Designing a minibinder for a YdhG-like domain-containing protein

Target, a YdhG-like domain-containing protein: MTDAPGKPTTVDEYLATLAPDAREVVAHLRALVHETVPGLDERISYGIPTFTRDDRYVVYLAGWAHHVSLYPVPEVDDELARRIARYQDGKGTLRFPLAEPVPDDVVRAVVERLAARRDGAAG

Starting binder: GIEKVKKVLSDNFPDGEAIFKEFKKDIEESNKPDSKRIYRVLSKLADKVSPEELLEKLIQFPANPKELDEFEQ

The two are predicted to dock like this:
């Protein structure tokens, strides 16, 4: 068998590689990211959807067999820390099981913090 | 050291070698002050965590270098 695997180069192509349930959730999170922070661009970095402002990453999404992951986890205050705790795997990842509804309010709050890091950072 | 990270990514992701090269380029070309620490910690984790977890640490440590403290003595 000759294998010439093309890796996805757009988020639409990436979504096409996912099983239907993961595809639906990643597409939902993609829309939520754009709704939360208007004006972000999309690309593929590290093999996964990457959302950028001014050519700098803001957030990454990845679909897996049983969950969707959101990276990275920013520094958060105590209140948001409690809201994300059940989704947090270690300190670096939020995991949203495919079998559960996406917690839109939590995702928005996290994405807002990630975008805000770019507003105050040099460069 | 960092060859373990490359091997795990290459073995477990279809484009894993390209992912590794992108990561190295980003870290080395940005001159991030924590690059050597990040490489060291990732090398220690490479055969102790799942490939998915390794990818997430590869993303997370540059974004939040304070997380490295937990893994260093």
């Amino acid at each position: 068998m000759t294998d010439a695997p093309g890796k996805p180069t757009t988020v639409d192509e990436y979504l096409a590689t996912l099983a239907p349930d993961a595809r639906e959730v990643v597409a939902h999170l993609r829309a939520l990211v754009h709704e939360t922070v208007p004006g972000l661009d999309e690309r593929i970095s590290y093999g996964i959807p990457t959302f950028t402002r001014d050519d700098r990453y803001v957030v990454y999404l990845a679909g897996w067999a049983h969950h969707v992951s959101l990276y990275p986890v920013p520094e958060v205050d105590d209140e948001l820390a409690r809201r994300i705790a059940r989704y947090q795997d270690g300190k670096g990842t939020l995991r949203f099981p495919l079998a559960e509804p996406v917690p839109d309010d939590v995702v928005r709050a996290v994405v807002e913090r990630l975008a805000a890091r770019r507003d105050g950072a040099a460069g | 050291g960092i060859e373990k990270v490359k091997k795990v990514l290459s073995d477990n992701f279809p484009d894993g070698e390209a992912i590794f090269k992108e990561f190295k380029k980003d870290i080395e070309e940005s001159n991030k002050p924590d690059s050597k620490r990040i490489y060291r910690v990732l090398s220690k984790l490479a055969d102790k965590v799942s490939p998915e977890e390794l990818l997430e640490k590869l993303i997370q440590f540059p974004a939040n270098p304070k997380e490295l403290d937990e893994f260093e003595q």

Every structure and every effect on binding described here is computed rather than measured.

1. What does E53K do to the starting binder? Prediction: The mutation is computed to be favorable. The starting design has no reliable placement on the target, whereas the mutant docks with Lys53, in helix 4, forming a salt bridge to target Asp89. Reversing the charge probably turns repulsion into attraction. This mutant becomes the parent sequence.

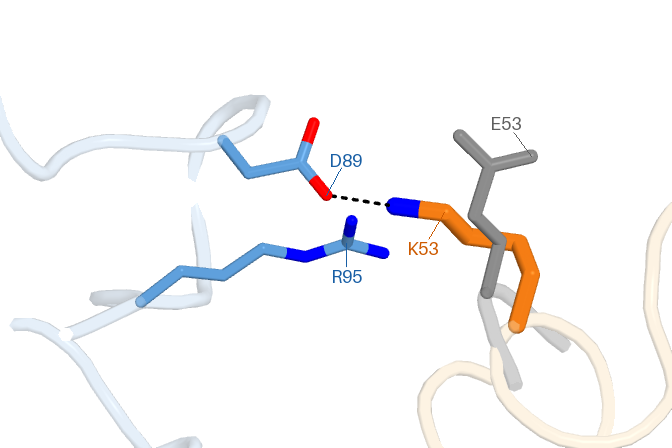
E53K beside target Asp89 and Arg95, with the old side chain gray, the new one orange and target residues blue. The close-ups each come from a single predicted structure, whose polar contacts are dashed; the description keeps to bonds found in a majority of the models.

2. How do E22I, E52F, L55W and E56I fare together? Prediction: They are expected to reduce affinity sharply, so the parent sequence stays. In the parent, Glu22 lies against target Tyr46, Leu55 meets target Trp64, and Glu52 and Glu56 make hydrogen bonds from helix 4. The mutant cannot be placed reliably, perhaps because hydrophobic side chains cannot supply those bonds.

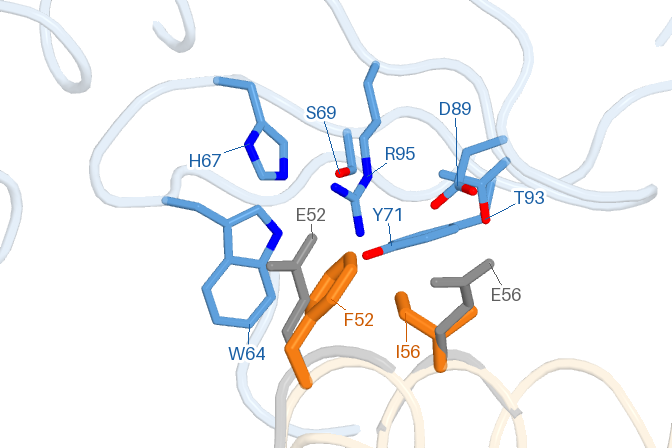
E52F and E56I overlaid on the parent's pose, near target Trp64, His67, Tyr71 and Thr93.

3. What about P14I, E17G, I19E and F23M? Prediction: This mutant is strongly disfavored by the calculation. Pro14 and Glu17 have no lasting target contact in the parent, but Ile19 in helix 2 rests on target Tyr46 and Gly47, and Phe23 grazes that tyrosine. A charge at position 19, or a helix-loosening glycine at 17, could explain why docking becomes uncertain.

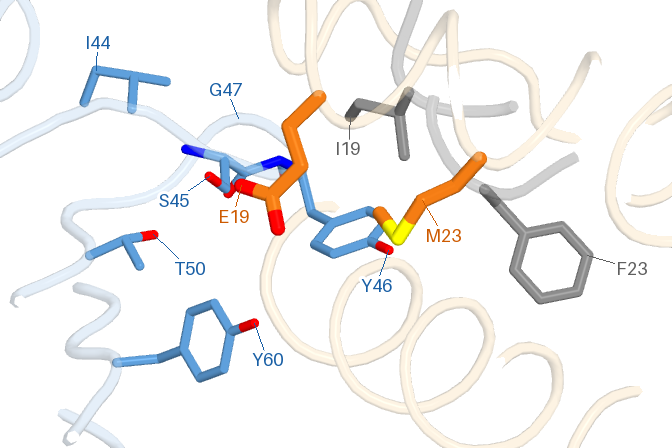
I19E and F23M overlaid on the parent's pose, near target Tyr46 and Gly47.

4. What happens with E22R alone? Prediction: It is predicted to diminish binding greatly. Glu22, in helix 2, sits against target Ser45 and Tyr46 and hydrogen-bonds to the tyrosine's backbone. With arginine, no dependable binding mode emerges. Losing that bond may be more than this particular parent sequence can absorb.

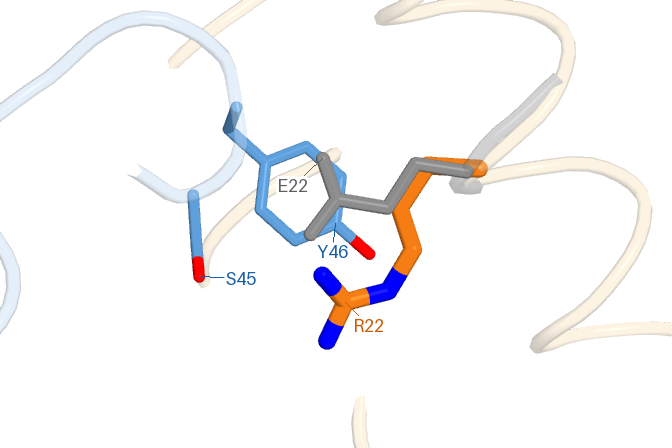
E22R beside target Ser45 and Tyr46.

5. How does the binder respond to E17H, E22W, F23V and L55Y? Prediction: The mutant is expected to be a much weaker binder. Large aromatics replace Glu22, beside target Tyr46, and Leu55, against target Trp64, and the complex is no longer well defined. Crowding is plausible, although no single mutation can be blamed.

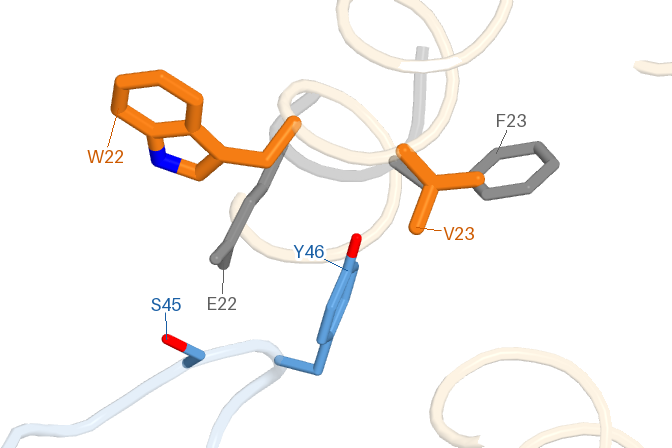
E22W and F23V overlaid on the parent's pose, near target Ser45 and Tyr46.

6. What follows from F13E, E17N, I19W and D26L? Prediction: The set is computed to be highly unfavorable. In the parent, the loop residue Phe13 leans on target Trp64, and Asp26 in helix 2 hydrogen-bonds to target Tyr46. The mutant gives up both side chains while enlarging Ile19. Its uncertain placement may reflect a poorer fit around both target rings.

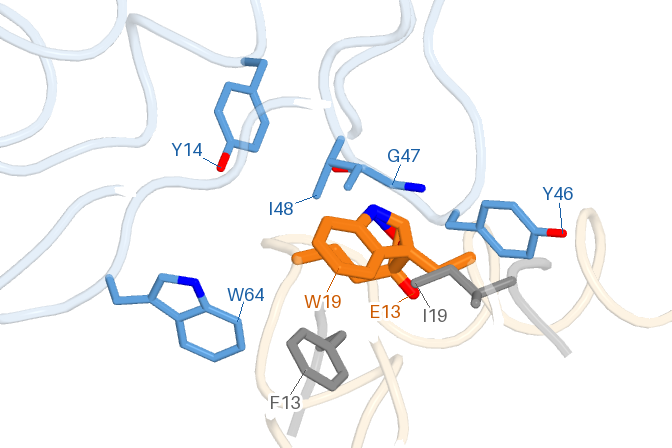
I19W and F13E with target Tyr46, Gly47 and Trp64.

7. Does E52K help or hurt? Prediction: It is expected to reduce affinity severely. Glu52, in helix 4, hydrogen-bonds to target Trp64, His67 and Ser69 and also lies against the tryptophan. The lysine mutant finds no convincing position, probably because its amine cannot accept hydrogen bonds as a carboxylate does.

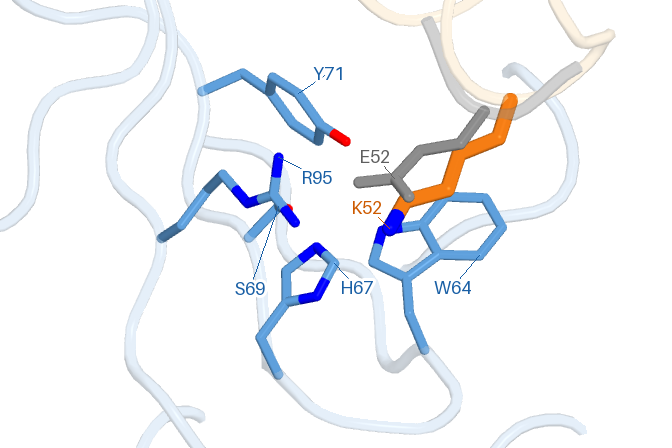
E52K among target Trp64, His67 and Ser69.

8. What is the effect of I19Y, D26M, I59M and Q60F? Prediction: The calculation strongly disfavors them. Ile19, Asp26 and Ile59 all meet target Tyr46 in the parent, while Gln60 hydrogen-bonds to target Thr93 and the backbone of target Gly92. Reshaping the tyrosine's surroundings while removing polar bonds may be why the mutant has no settled orientation.

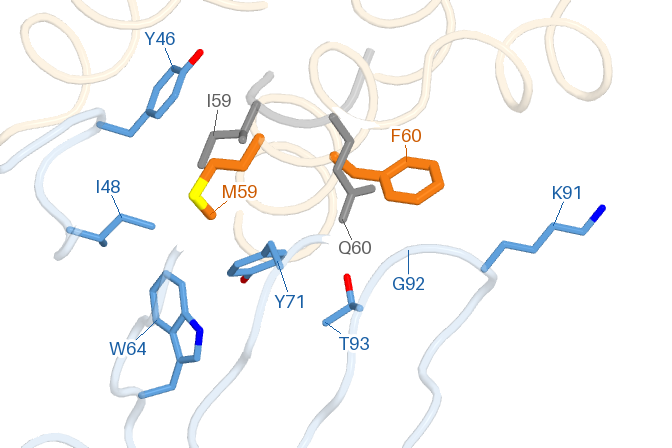
I59M and Q60F with target Tyr46, Tyr71, Gly92 and Thr93.

9. How does E52L compare with the parent sequence? Prediction: It is expected to be a far weaker binder. Leucine could in principle cover target Trp64, but it lacks Glu52's hydrogen bonds to that ring and to target His67 and Ser69. Docking becomes unreliable, suggesting that nonpolar contact is not enough here.

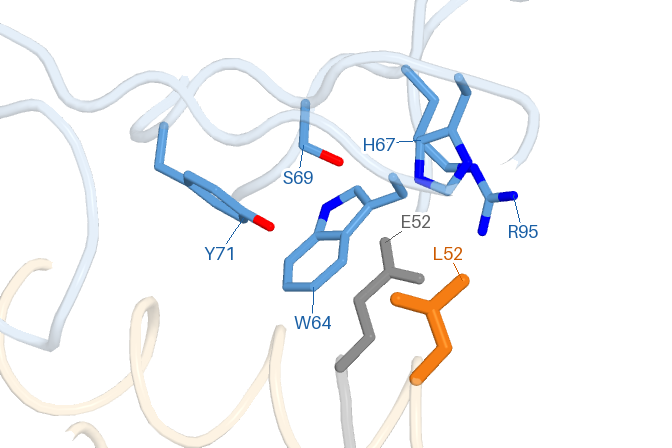
E52L among target Trp64, His67 and Ser69.

10. What if E52L comes with K53A, E67L and E70V? Prediction: The combination is predicted to diminish binding markedly. Besides Glu52's hydrogen bonds, it removes the salt bridges from Lys53 to target Asp89 and from Glu70, in helix 5, to target Lys91. Glu67 only brushes the target in the parent. E52L already unsettles the complex by itself, so the cost of the other mutations is unclear.

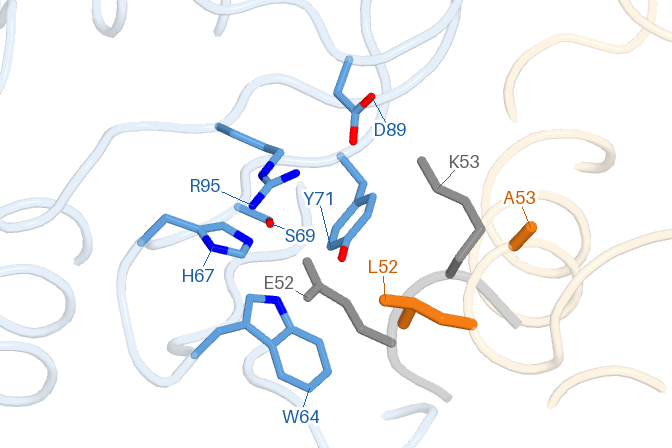
E52L and K53A with target Trp64, His67 and Asp89.

11. What does E52I do? Prediction: It is computed to be very unfavorable. Isoleucine branches closer to the backbone than leucine, but likewise offers no polar group to target Trp64, His67 or Ser69. The mutant has no clear placement, again pointing to the missing carboxylate.

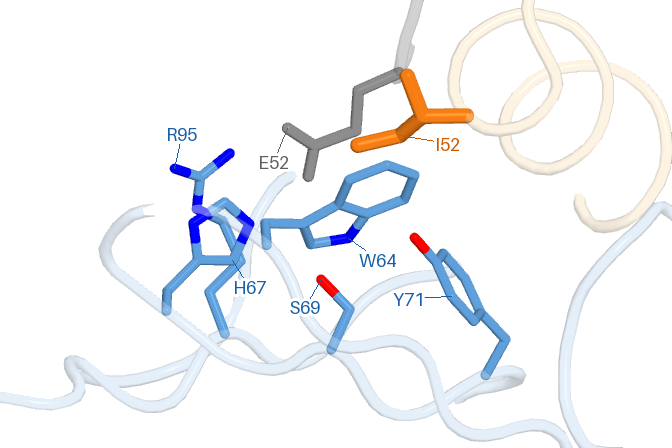
E52I among target Trp64, His67 and Ser69.

12. And E52M? Prediction: This mutation is expected to reduce affinity greatly. Methionine is unbranched, flexible and close to glutamate in length, yet it yields no trustworthy complex. Glu52's hydrogen bonds therefore seem to matter more than its shape.

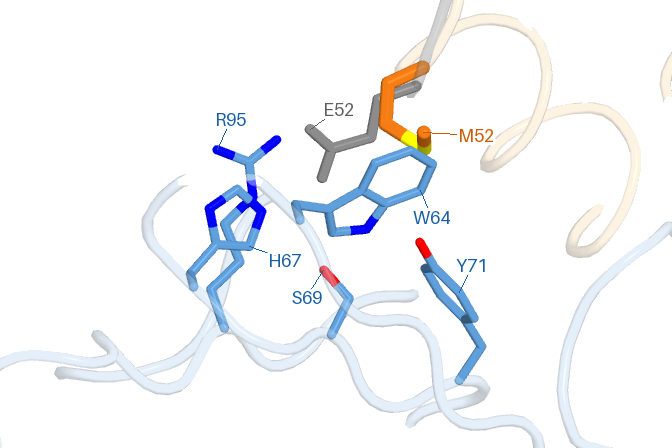
E52M overlaid on the parent's pose, near target Trp64, His67 and Ser69.

13. How do K7S, K21L, E52K and E56K perform? Prediction: They are heavily disfavored by the calculation, and the parent sequence still carries only E53K. Lys7 and Lys21 make no persistent target contact. Glu56 lies against target Tyr71 and hydrogen-bonds to target Thr93, despite the like charge of target Asp89 nearby. Lysine might relieve that repulsion, but E52K alone is enough to leave the docking unresolved and could mask any benefit.

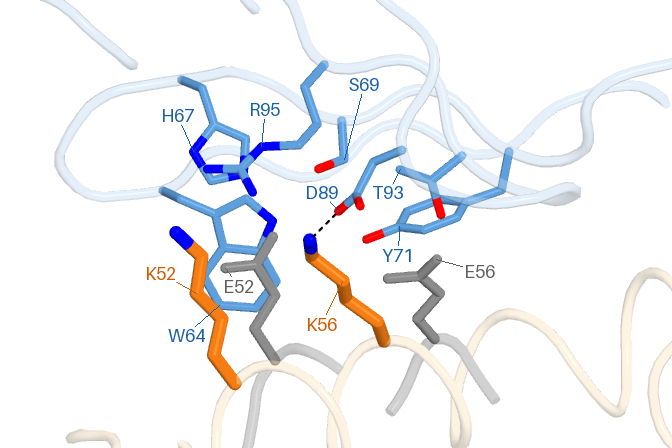
E56K and E52K with target Trp64, Tyr71, Asp89 and Thr93.

14. What comes of E22R, S35R, L58M and Q60L? Prediction: Together they are predicted to boost binding. In helix 4, Leu60 trades glutamine's hydrogen bonds for nonpolar contact with target Tyr71 and Pro72 while staying against target Gly92, and Ile59 now reaches target Tyr71 too. Met58 touches target Tyr46 more lightly than leucine does, and position 35, in helix 3, has no steady partner before or after. Arg22 stays on target Tyr46 but loses the backbone bond and approaches the like charge of target Arg43. Since E22R is strongly disfavored alone, its companions apparently compensate, perhaps through Leu60, though no mutant isolates that mutation. All four enter the parent sequence.

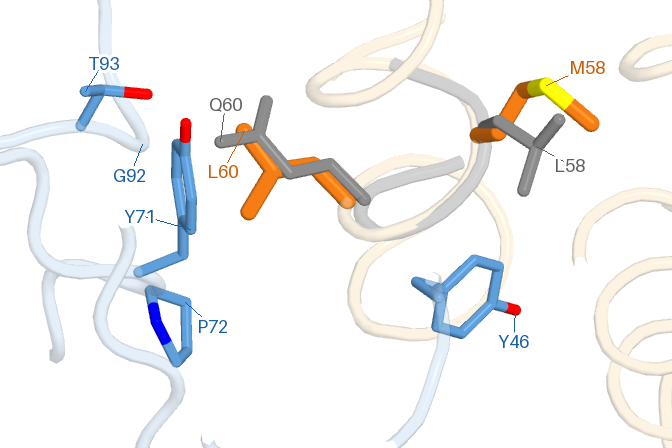
Q60L and L58M with target Tyr46, Tyr71, Pro72 and Gly92.

15. Does A63W help or hurt? Prediction: The mutant is expected to be a much weaker binder and is set aside. Ala63, in helix 4, just grazes target Tyr57. With tryptophan the binder cannot be positioned with confidence, which suggests too little room for so large a ring.

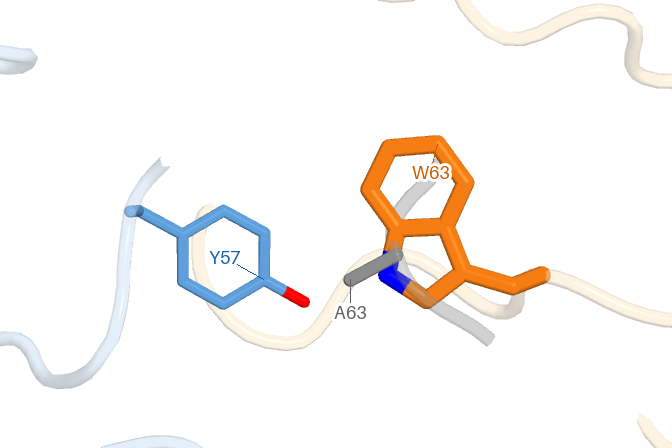
A63W overlaid on the parent's pose, beside target Tyr57.

16. What happens with D47K? Prediction: It is expected to enhance affinity, and it is kept. Neither aspartate nor lysine at this helix 3 position holds a contact with the target. Elsewhere, Pro14 now meets target Pro8, and Glu67 settles against target Lys91. The contacts do not explain how the mutation brings this about.

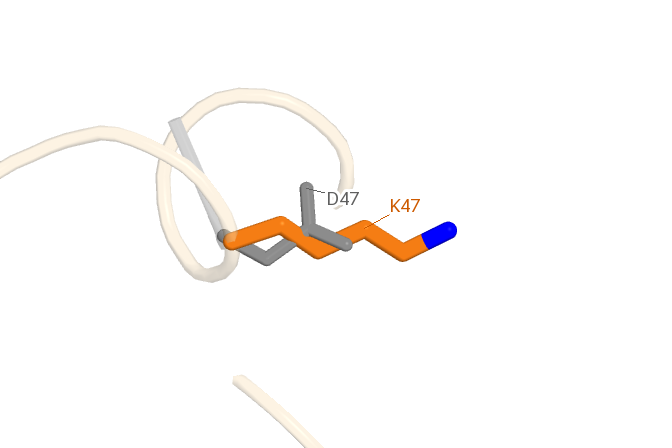
D47K, with no target residue close enough to be drawn.

The best design overall carries E22R, S35R, D47K, E53K, L58M and Q60L. Its interface is modelled with confidence, and it is expected to be a far stronger binder than the starting design.

Final binder: GIEKVKKVLSDNFPDGEAIFKRFKKDIEESNKPDRKRIYRVLSKLAKKVSPEKLLEKMILFPANPKELDEFEQ

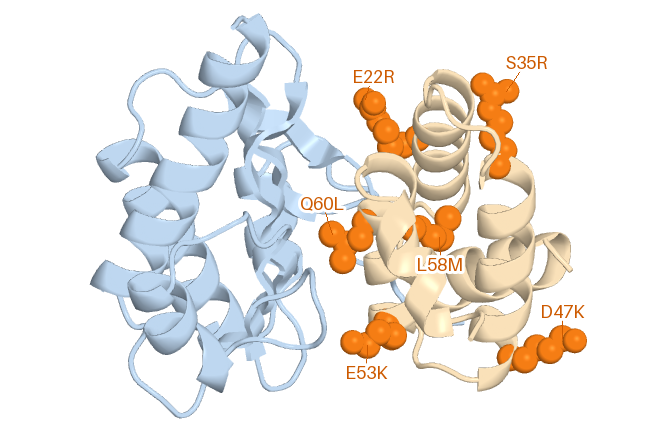
The final complex, with the target pale blue, the binder pale orange and side chains that differ from the start as orange spheres.

Against this target, the predictions favor a helix 4 that combines polar anchors with hydrophobic packing. The clearest preferences are glutamate at binder position 52, hydrogen-bonding to target Trp64 and His67, and lysine at 53, pairing with target Asp89. Glu56 adds a hydrogen bond to target Thr93. The aliphatic Leu55, Ile59 and Leu60 together cover target Tyr46, Tyr60, Trp64, Tyr71 and Pro72, and a small residue at 63 fits beside target Tyr57.

Outside that helix, the favored design surrounds target Tyr46 with Ile19, Arg22, Phe23 and a hydrogen-bonding Asp26, sets Phe13 against target Trp64, and rests Glu67 and Glu70 on target Lys91. Most of these positions change only in groups, so their individual needs are less certain. Lysine is also favored over aspartate at binder position 47, despite making no steady target contact. The predictions argue against lysine or hydrophobic residues at 52, tryptophan at 63, and arginine at 22 without accompanying mutations.